The target was a phosphotransferase from the Telluria group, possibly a single domain of it, with the sequence: MTSVPPSPVFHVIDPAVLLEAAAGNQEIALLLSHTYIDSAPATYARLQQGLQLGDFSAIASQSHALKGMTMLIGAKELTSLLQEMEQAARQRQRLALAEQRLTVLYPAVFEEMQLSIAHSTPGNHA

The starting antibody Fv, numbered sequentially along each chain, was: VH: QVQLQQSGPELVRPGVSVKISCKGSGYITIYDYFHWVKQSHAESLEWIGVIYLLNGNTNYNQKFKDKATMTVDISSSTAYLELARLTSEDSAIYYCARALSPNTFFNYWGQGTLVTVSS VL: DIVMTQTPKFLLVSAGDKVTITCKASQSIDQFLTWYQQKPGQSPKLLIYYASYRRAGVPDRFTGSGYGTDFTFTISTVQAEDLAVYFCQQLYSNPLTFGGGTKVEIK

Predicted structure:
């Protein structure tokens, strides 16, 4: 007897949103998923640097850029946080709690995106 | 899809140093963070510190600041932990772990490296 | 340093029982708490982050809750493979600190 691992349940992304953005084309949805994985880390690192330096202009611009990526993958909670951060940075408001929430949500979204890609490409496991 | 492979067990005498490695493979980027954790007993985990792969910046638990030195080799995606002037209190399993932010959950852990200090 | 007090230290239960583990923080950590599982001879594995978010792929019998200083981890219907030591960890401030662990054994 073999146990079947449970199907992944995504909590912080929505692959259906991504598939809809790809007009139902699975191959394009997968390409956009890889684009997220390849592009998001650098944008996140620049956002983190802006936060460390108190550079509100960088915080606003990098939050905006990352938000554009997270909208496509249905990462609703992270998208809302990034919108909050962009607005607060433009008003030069305190960001400490938002920064702490970001350190959890960004990794959670990124990990679920990696899992989503792995389940869409069965040969990737070999 | 991430694996962290640590170097093998060390049996050493008091007073020497040991350097253990943690090589990341799979979806590892230069923006990843490596944490080190000491497990002295089955129910005792202590955070040693974190190092950023991109630039080698560190943040240490003050308890370990004079004991531990963390370094990285970005080209091989490898983190190192050097433990100096070992005593019997340093005998433990040492884990590396990967996170995508410095103060977030550790989503992948290495298999651990047993360090035994005996005279 | 934020002290994480984890109770109980040991549980002996039967398969199908409900397991409840608590962690208390010495100061508010909001929801910046994680739960790890460490099976015998293995490294820790992430189960729950941000107090109540289940990692993708973790069975729904594992749940977490809490805010501030008081946190609870529950296995609703424990199974034989759940034999492990369970740890909480706060991620609110450095140094990052762990609870003392809870060993769960199954009859």
């Amino acid at each position: 007897m073999t146990s079947v691992p449970p199907s992944p349940v995504f909590h912080v992304i929505d692959p259906a949103v991504l598939l809809e953005a790809a007009a139902g084309n699975q191959e394009i949805a997968l390409l956009l998923s890889h684009t997220y994985i390849d592009s998001a880390p650098a944008t996140y690192a620049r956002l983190q640097q802006g936060l460390q330096l108190g550079d509100f202009s960088a915080i606003a611009s990098q939050s905006h850029a990352l938000k554009g990526m997270t909208m496509l993958i249905g990462a609703k909670e992270l998208t809302s946080l990034l919108q909050e951060m962009e607005q607060a940075a433009r008003q030069r408001q305190r960001l400490a709690l938002a920064e702490q929430r970001l350190t959890v949500l960004y990794p959670a979204v990124f990990e679920e995106m990696q899992l989503s890609i792995a389940h869409s490409t069965p040969g990737n496991h070999a | 899809q991430v694996q962290l492979q640590q170097s093998g067990p060390e049996l050493v005498r008091p007073g020497v140093s040991v350097k253990i490695s943690c090589k990341g493979s799979g979806y590892i980027t230069i923006y990843d963070y490596f944490h080190w954790v000491k497990q002295s007993h089955a129910e005792s985990l202590e955070w040693i510190g974190v190092i950023y792969l991109l630039n080698g910046n560190t943040n240490y638990n003050q308890k370990f600041k004079d004991k531990a030195t963390m370094t990285v080799d970005i080209s091989s995606s490898t983190a190192y932990l050097e433990l100096a002037r070992l005593t019997s209190e340093d005998s433990a399993i040492y884990y590396c772990a990967r996170a995508l932010s410095p103060n977030t959950f550790f989503n992948y852990w290495g298999q651990g490296t047993l360090v035994t200090v005996s005279s | 340093d934020i002290v994480m007090t984890q109770t109980p230290k040991f549980l002996l239960v039967s398969a199908g029982d409900k397991v409840t583990i608590t962690c208390k923080a010495s100061q508010s950590i909001d929801q910046f708490l994680t739960w790890y599982q460490q099976k015998p001879g293995q490294s820790p594995k992430l189960l729950i982050y941000y107090a109540s978010y289940r990692r993708a792929g973790v069975p729904d019998r594992f749940t977490g809750s809490g805010y501030g200083t008081d946190f609870t981890f529950t296995i609703s219907t424990v199974q034989a493979e759940d034999l492990a030591v369970y740890f909480c960890q706060q991620l609110y401030s450095n140094p990052l600190t762990f609870g003392g662990g809870t060993k769960v054994e199954i009859k």

All structures and binding outcomes below are predictions drawn from modelled interfaces, not measurements.

The first step was light Y53K, replacing a CDR-L2 tyrosine that rested against target V12 and E77 and hydrogen-bonded to the latter. The predicted verdict was that binding held steady, and the starting design remained the current lead. The lysine formed a salt bridge with target E77, while light R54 lost a backbone hydrogen bond to target H11. The new charge pair may simply have offset the lost contacts.

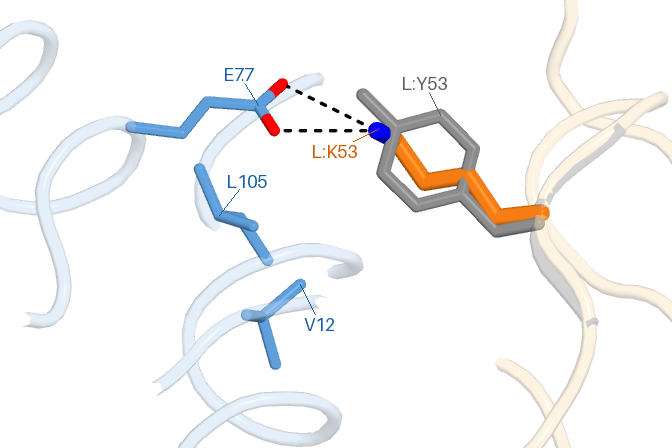
Light Y53K beside target V12, E77 and L105, with the old side chain in gray, the new one in orange and target residues in blue. These views use one predicted model apiece and draw its polar contacts as dashes; a bond that most other predictions lack is treated as absent in the text.

The second step combined heavy Y31F in CDR-H1 with heavy F105N in CDR-H3. The tyrosine had packed against target P41, A42 and A45, and the phenylalanine against target P107 and A108. The predicted effect was a large reduction in binding, and the pair was discarded. No reliable complex emerged. A polar amide plausibly suited the proline and alanine surface poorly, but the missing tyrosine hydroxyl could not be excluded as a cause.

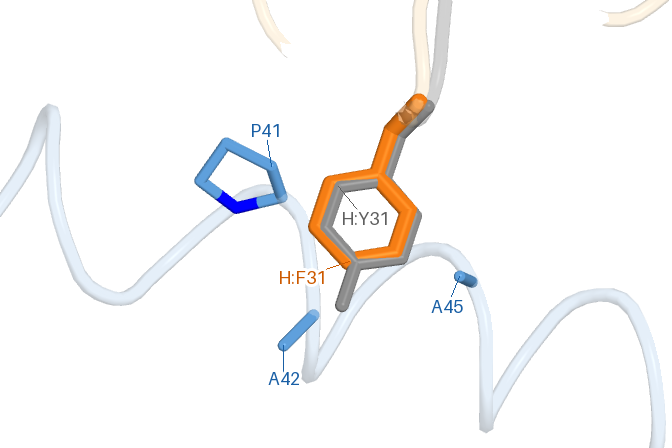
Heavy Y31F with target P41, A42 and A45.

Heavy N103I then altered a CDR-H3 residue whose backbone hydrogen-bonded to target T103. This variant was predicted to engage the target more strongly and became the current lead. The backbone bond persisted and light Y50 gained packing against target R101, although light R54 lost its bond to target H11 and light R55 its packing against target E111. The isoleucine side chain made no contact of its own, so any benefit was probably indirect, perhaps through loop shape.

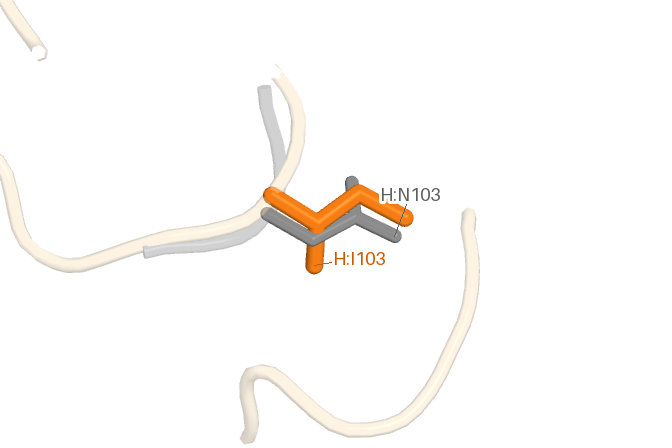
Heavy N103I, with no target residue near enough to be drawn.

Heavy Y31I and heavy F105W followed together, replacing the rings that lay against target P41, A42 and A45 and against target V104, P107 and A108, respectively. Predicted binding showed a large loss relative to the current lead, so neither was kept. Again the complex could not be placed with confidence. Isoleucine may have covered its patch poorly, or tryptophan may have been too bulky for its own.

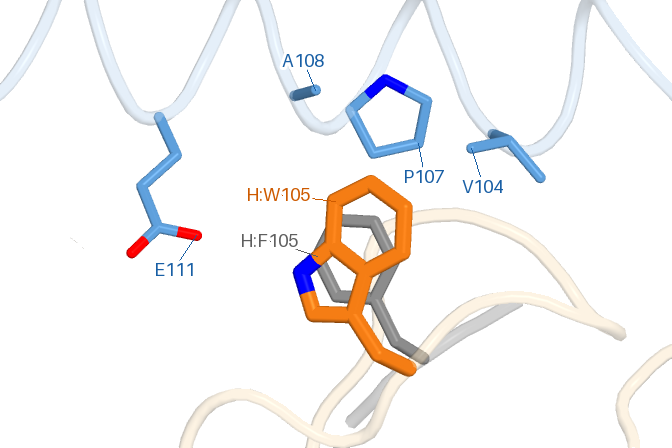
Heavy F105W with target V104, P107, A108 and E111.

Light Y53H returned to the tyrosine that touched target V12 and hydrogen-bonded to target E77. The mutation left predicted affinity essentially unaltered and was not adopted. Histidine held no persistent contact with the target, which suggested that the tyrosine's interactions contributed little.

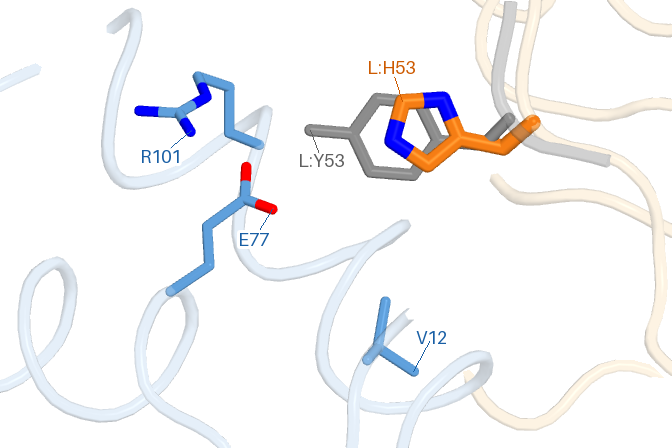
Light Y53H with target V12, E77 and R101.

The next step paired heavy T104I with light Y92D. The CDR-H3 threonine had hydrogen-bonded to the backbone of target T103 and packed against target P107, while the CDR-L3 tyrosine lay against target Q100 and bonded to it through its own backbone. Modelled binding worsened sharply, and the current lead stood. There was no dependable pose to inspect. Isoleucine lacks the hydroxyl that threonine offers a backbone partner, a plausible cause, though the new aspartate might also have been responsible.

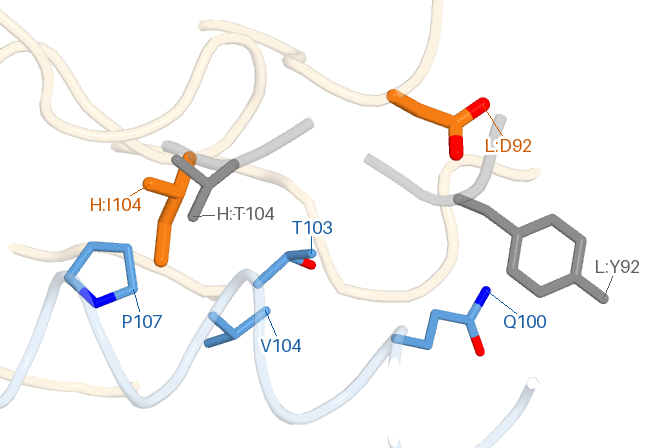
Heavy T104I and light Y92D with target Q100, T103, V104 and P107.

Heavy A99G and heavy L100M changed neighbouring CDR-H3 residues, of which the alanine had no lasting target contact and the leucine packed against target P107 and F110. Their computed effect was an improvement, and both entered the current lead. Methionine kept the leucine's partners, and glycine made no contact. Light L91 gained a backbone hydrogen bond to target Q100, while light Y50 and Y92 lost packing against target V104 and Q100, respectively. A more pliable loop and side chain may have settled better on the helix, but neither mutation was tested alone.

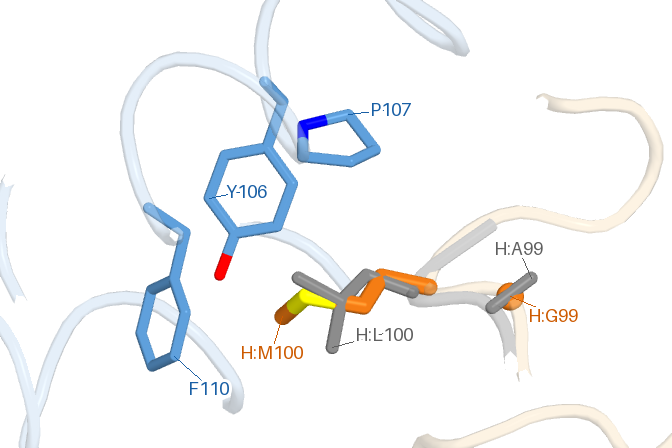
Heavy L100M and A99G with target Y106, P107 and F110.

Heavy F105M was next combined with light Y53H. The phenylalanine had covered target V104, P107 and A108, and the tyrosine now hydrogen-bonded to target E77 and R101 and packed against the former. The variant was predicted to bind about as strongly as the current lead, which was retained. Methionine covered the same patch, and histidine bonded to target E77. Heavy M100 reached target Y106, heavy T29 touched target P41, and heavy S101 exchanged its bond to the target T103 backbone for one to target Q48. Heavy N107 lost its bond to target E111, and light F32 its contact with target V104. The patch under heavy 105 apparently did not require an aromatic ring.

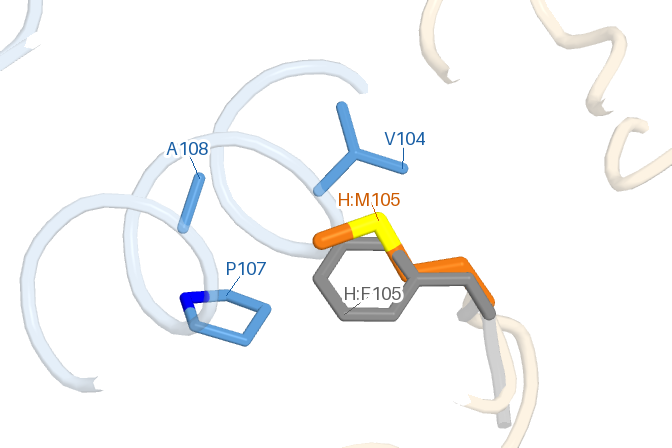
Heavy F105M with target V104, P107 and A108.

Light Y49F and light Y50F removed the hydroxyls from a framework tyrosine lying against target V104 and A108 and a CDR-L2 tyrosine lying against target R101. The predicted result was a loss of binding, and both tyrosines stayed. Light F49 kept only target A108, whereas light F50 spread across target R101, V104 and L105. Light Q31 bonded to target R101 and light Y92 regained packing against target Q100, but light L91 lost its backbone bond to that glutamine. Neither hydroxyl had bonded to the target, so the contacts did not clearly explain the decline.

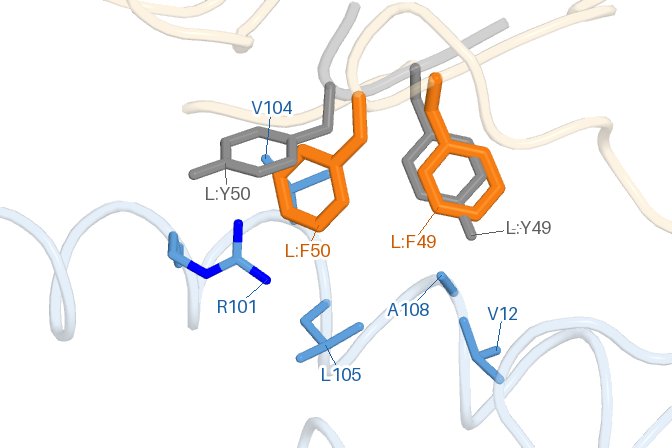
Light Y50F and Y49F with target V12, R101, V104, L105 and A108.

Heavy F105M, at the target V104, P107 and A108 patch, was then paired with light L91I, at the CDR-L3 residue whose backbone bonded to target Q100. Together they increased predicted affinity, and both joined the current lead. Each position kept its contacts. As before, heavy M100 reached target Y106 and heavy S101 switched to target Q48. Heavy Y108 replaced heavy N107 as a hydrogen-bond partner of target E111, and light F32 lost contact with target L97. Since the earlier pairing with F105M had been neutral, the branched isoleucine may have helped by steadying its loop, although it was never tested alone.

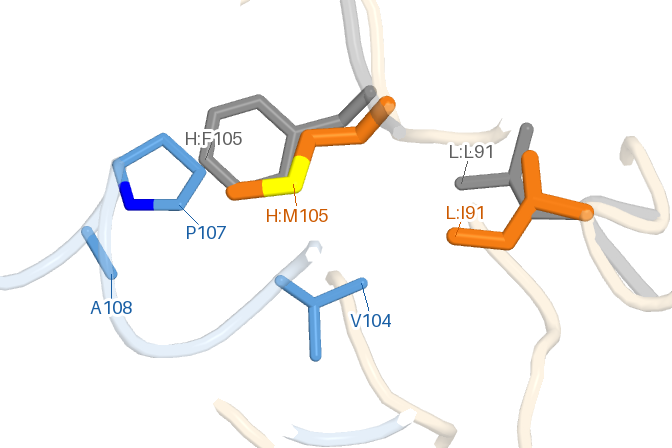
Heavy F105M, made together with light L91I, beside target V104, P107 and A108.

Light Y92N replaced a tyrosine that by now held target Q100 only through its backbone. Predicted binding stayed level, and the mutation was set aside. Asparagine kept that bond and added another to the same glutamine, and light F32 regained target L97, but light I91 lost its bond to target Q100. One hydrogen bond appeared to have been traded for another.

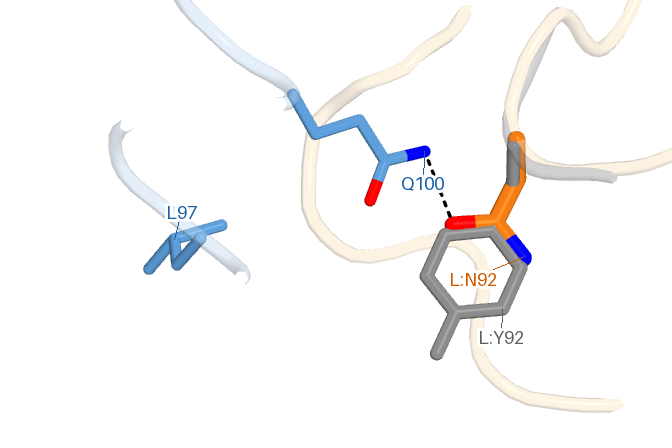
Light Y92N with target L97 and Q100.

Light R54K exchanged a CDR-L2 arginine that only grazed target H11. Its modelled effect was neutral, and the current lead was unchanged. Lysine was just as peripheral, as might be expected of a swap that conserved charge at the rim of the interface.

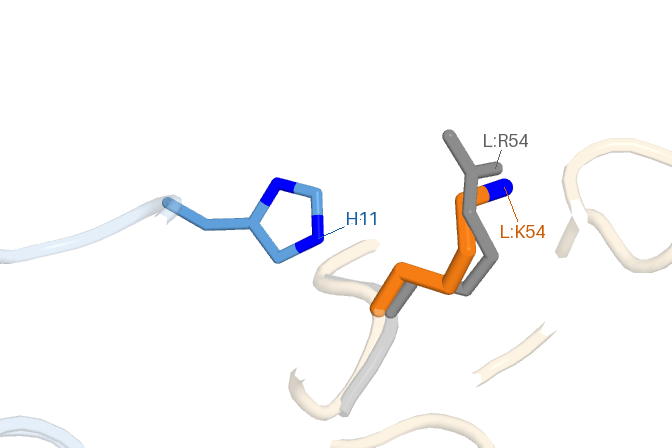
Light R54K with target H11.

Heavy T104L came next, with light D30F. The threonine had packed against target T103 and bonded to its backbone, and the CDR-L1 aspartate had touched target L97. The variant was predicted to bind far less strongly and was dropped. It yielded no trustworthy pose. This second replacement of heavy T104 by a larger nonpolar residue strengthened the inference that its small size or hydroxyl mattered, though a second mutation was present both times.

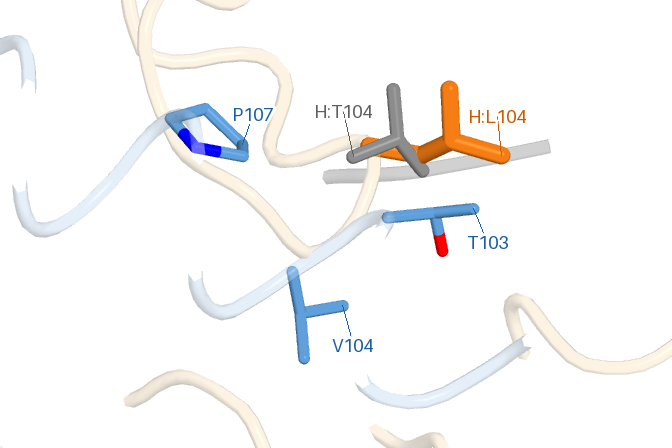
Heavy T104L, overlaid on the earlier design's pose, with target T103, V104 and P107.

Heavy I103R revisited the residue whose backbone bonded to target T103. The prediction was parity with the current lead, which kept its isoleucine. Arginine preserved the bond, while heavy S101 lost its bond to target Q48. That so different a side chain served equally well argued against hydrophobic contact as the source of the earlier gain over asparagine.

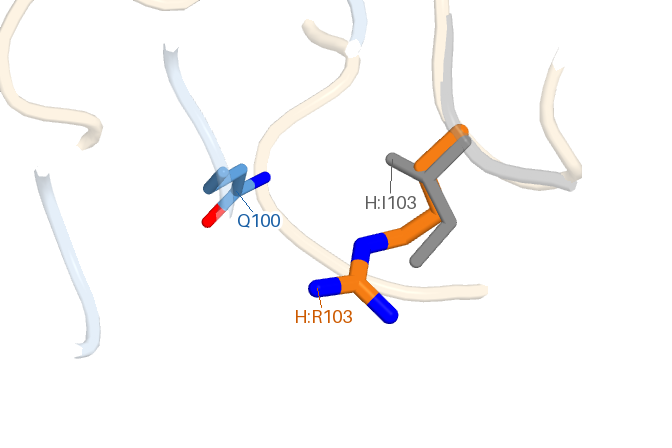
Heavy I103R with target Q100.

Light Y53S shortened the tyrosine that packed against and hydrogen-bonded to target E77. The change did not appreciably alter predicted affinity and was not carried forward. Serine had no stable target contact, while light Y49 regained target V104. With lysine, histidine and serine all tolerated, this position seemed to bear little of the load.

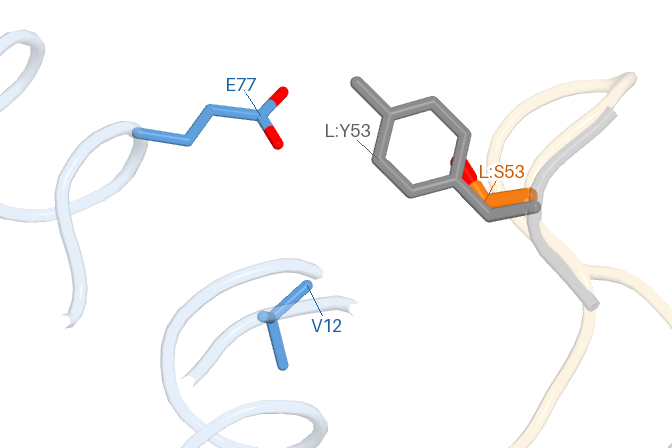
Light Y53S with target V12 and E77.

Light Y50R replaced the ring resting against target R101 and V104. Predicted binding worsened, and the tyrosine was kept. Arginine still touched target V104 and formed a salt bridge with target E77, but it brought a positive charge close to target R101. Light Y53 lost its hold on target E77 and light I91 its bond to target Q100, although light R55 and Y92 regained packing against target E111 and Q100, respectively. Repulsion and the displaced bonds probably outweighed the salt bridge.

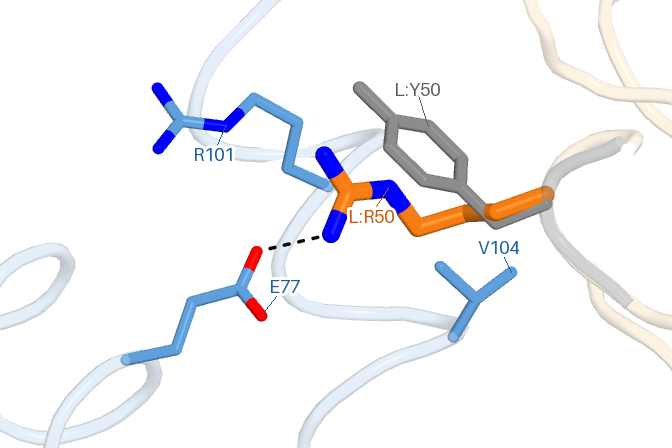
Light Y50R with target E77, R101 and V104.

Light F32H and light Y92L were made together. The CDR-L1 phenylalanine had packed against target Q100 and R101, and the tyrosine's backbone had bonded to target Q100. The computed effect was a reduction in binding, and the current lead stood. Both new side chains touched target Q100, but the contact with target R101 disappeared, as did the backbone bonds from light 91 and 92. These losses offered a likely explanation, without showing which mutation was responsible.

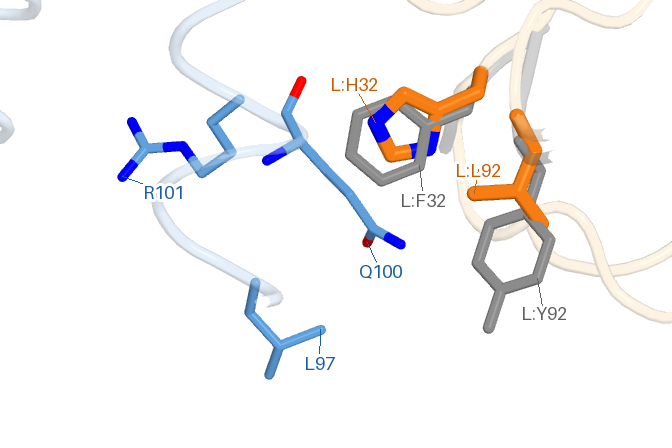
Light F32H and Y92L with target L97, Q100 and R101.

The best design overall carried heavy A99G, L100M, N103I and F105M with light L91I. It had a confidently modelled interface and was predicted to bind far better than the starting design. Its sequence was: VH: QVQLQQSGPELVRPGVSVKISCKGSGYITIYDYFHWVKQSHAESLEWIGVIYLLNGNTNYNQKFKDKATMTVDISSSTAYLELARLTSEDSAIYYCARGMSPITMFNYWGQGTLVTVSS VL: DIVMTQTPKFLLVSAGDKVTITCKASQSIDQFLTWYQQKPGQSPKLLIYYASYRRAGVPDRFTGSGYGTDFTFTISTVQAEDLAVYFCQQIYSNPLTFGGGTKVEIK

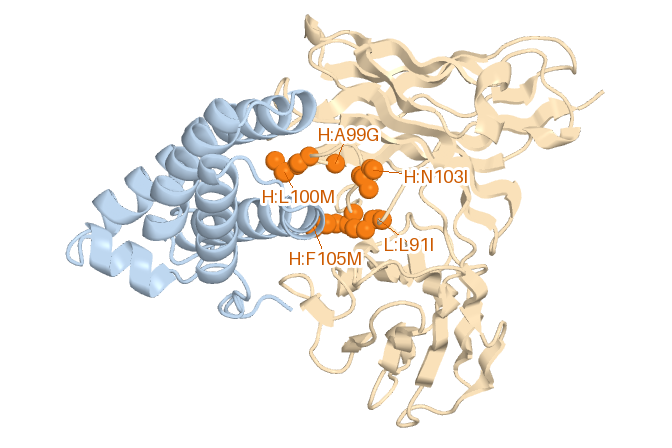
The whole final complex, with the target in pale blue, the binder in pale orange and the side chains that differ from the start as orange spheres.

Taken together, the predictions favored a binder that gripped the helical stretch from target Q100 to E111, chiefly through CDR-H3. Flexible nonpolar methionines at heavy 100 and 105 suited the surface formed by target V104, Y106, P107, A108 and F110, with glycine at heavy 99. Small hydroxyl residues supplied hydrogen bonds, from heavy S101 to target Y44 and Q48 and from heavy T104 to the target T103 backbone. Heavy 103 bonded through its backbone and accepted isoleucine or arginine. Light I91 and Y92 likewise held target Q100 through their backbones, and heavy Y108 and light R55 met target E111. The favored design also kept aromatic rings at heavy 31, over target P41, A42 and A45, and at light 32, 49 and 50, along target Q100 to A108.

The predictions disfavored a positive charge at light 50, beside target R101. On the weaker evidence of paired mutations, they also argued against larger nonpolar residues at heavy 104, asparagine or tryptophan at heavy 105, and replacing heavy Y31, light F32 or the light Y49 and Y50 pair. Light 53 and 54 tolerated the changes tried, and neither new salt bridge to target E77 brought a predicted gain.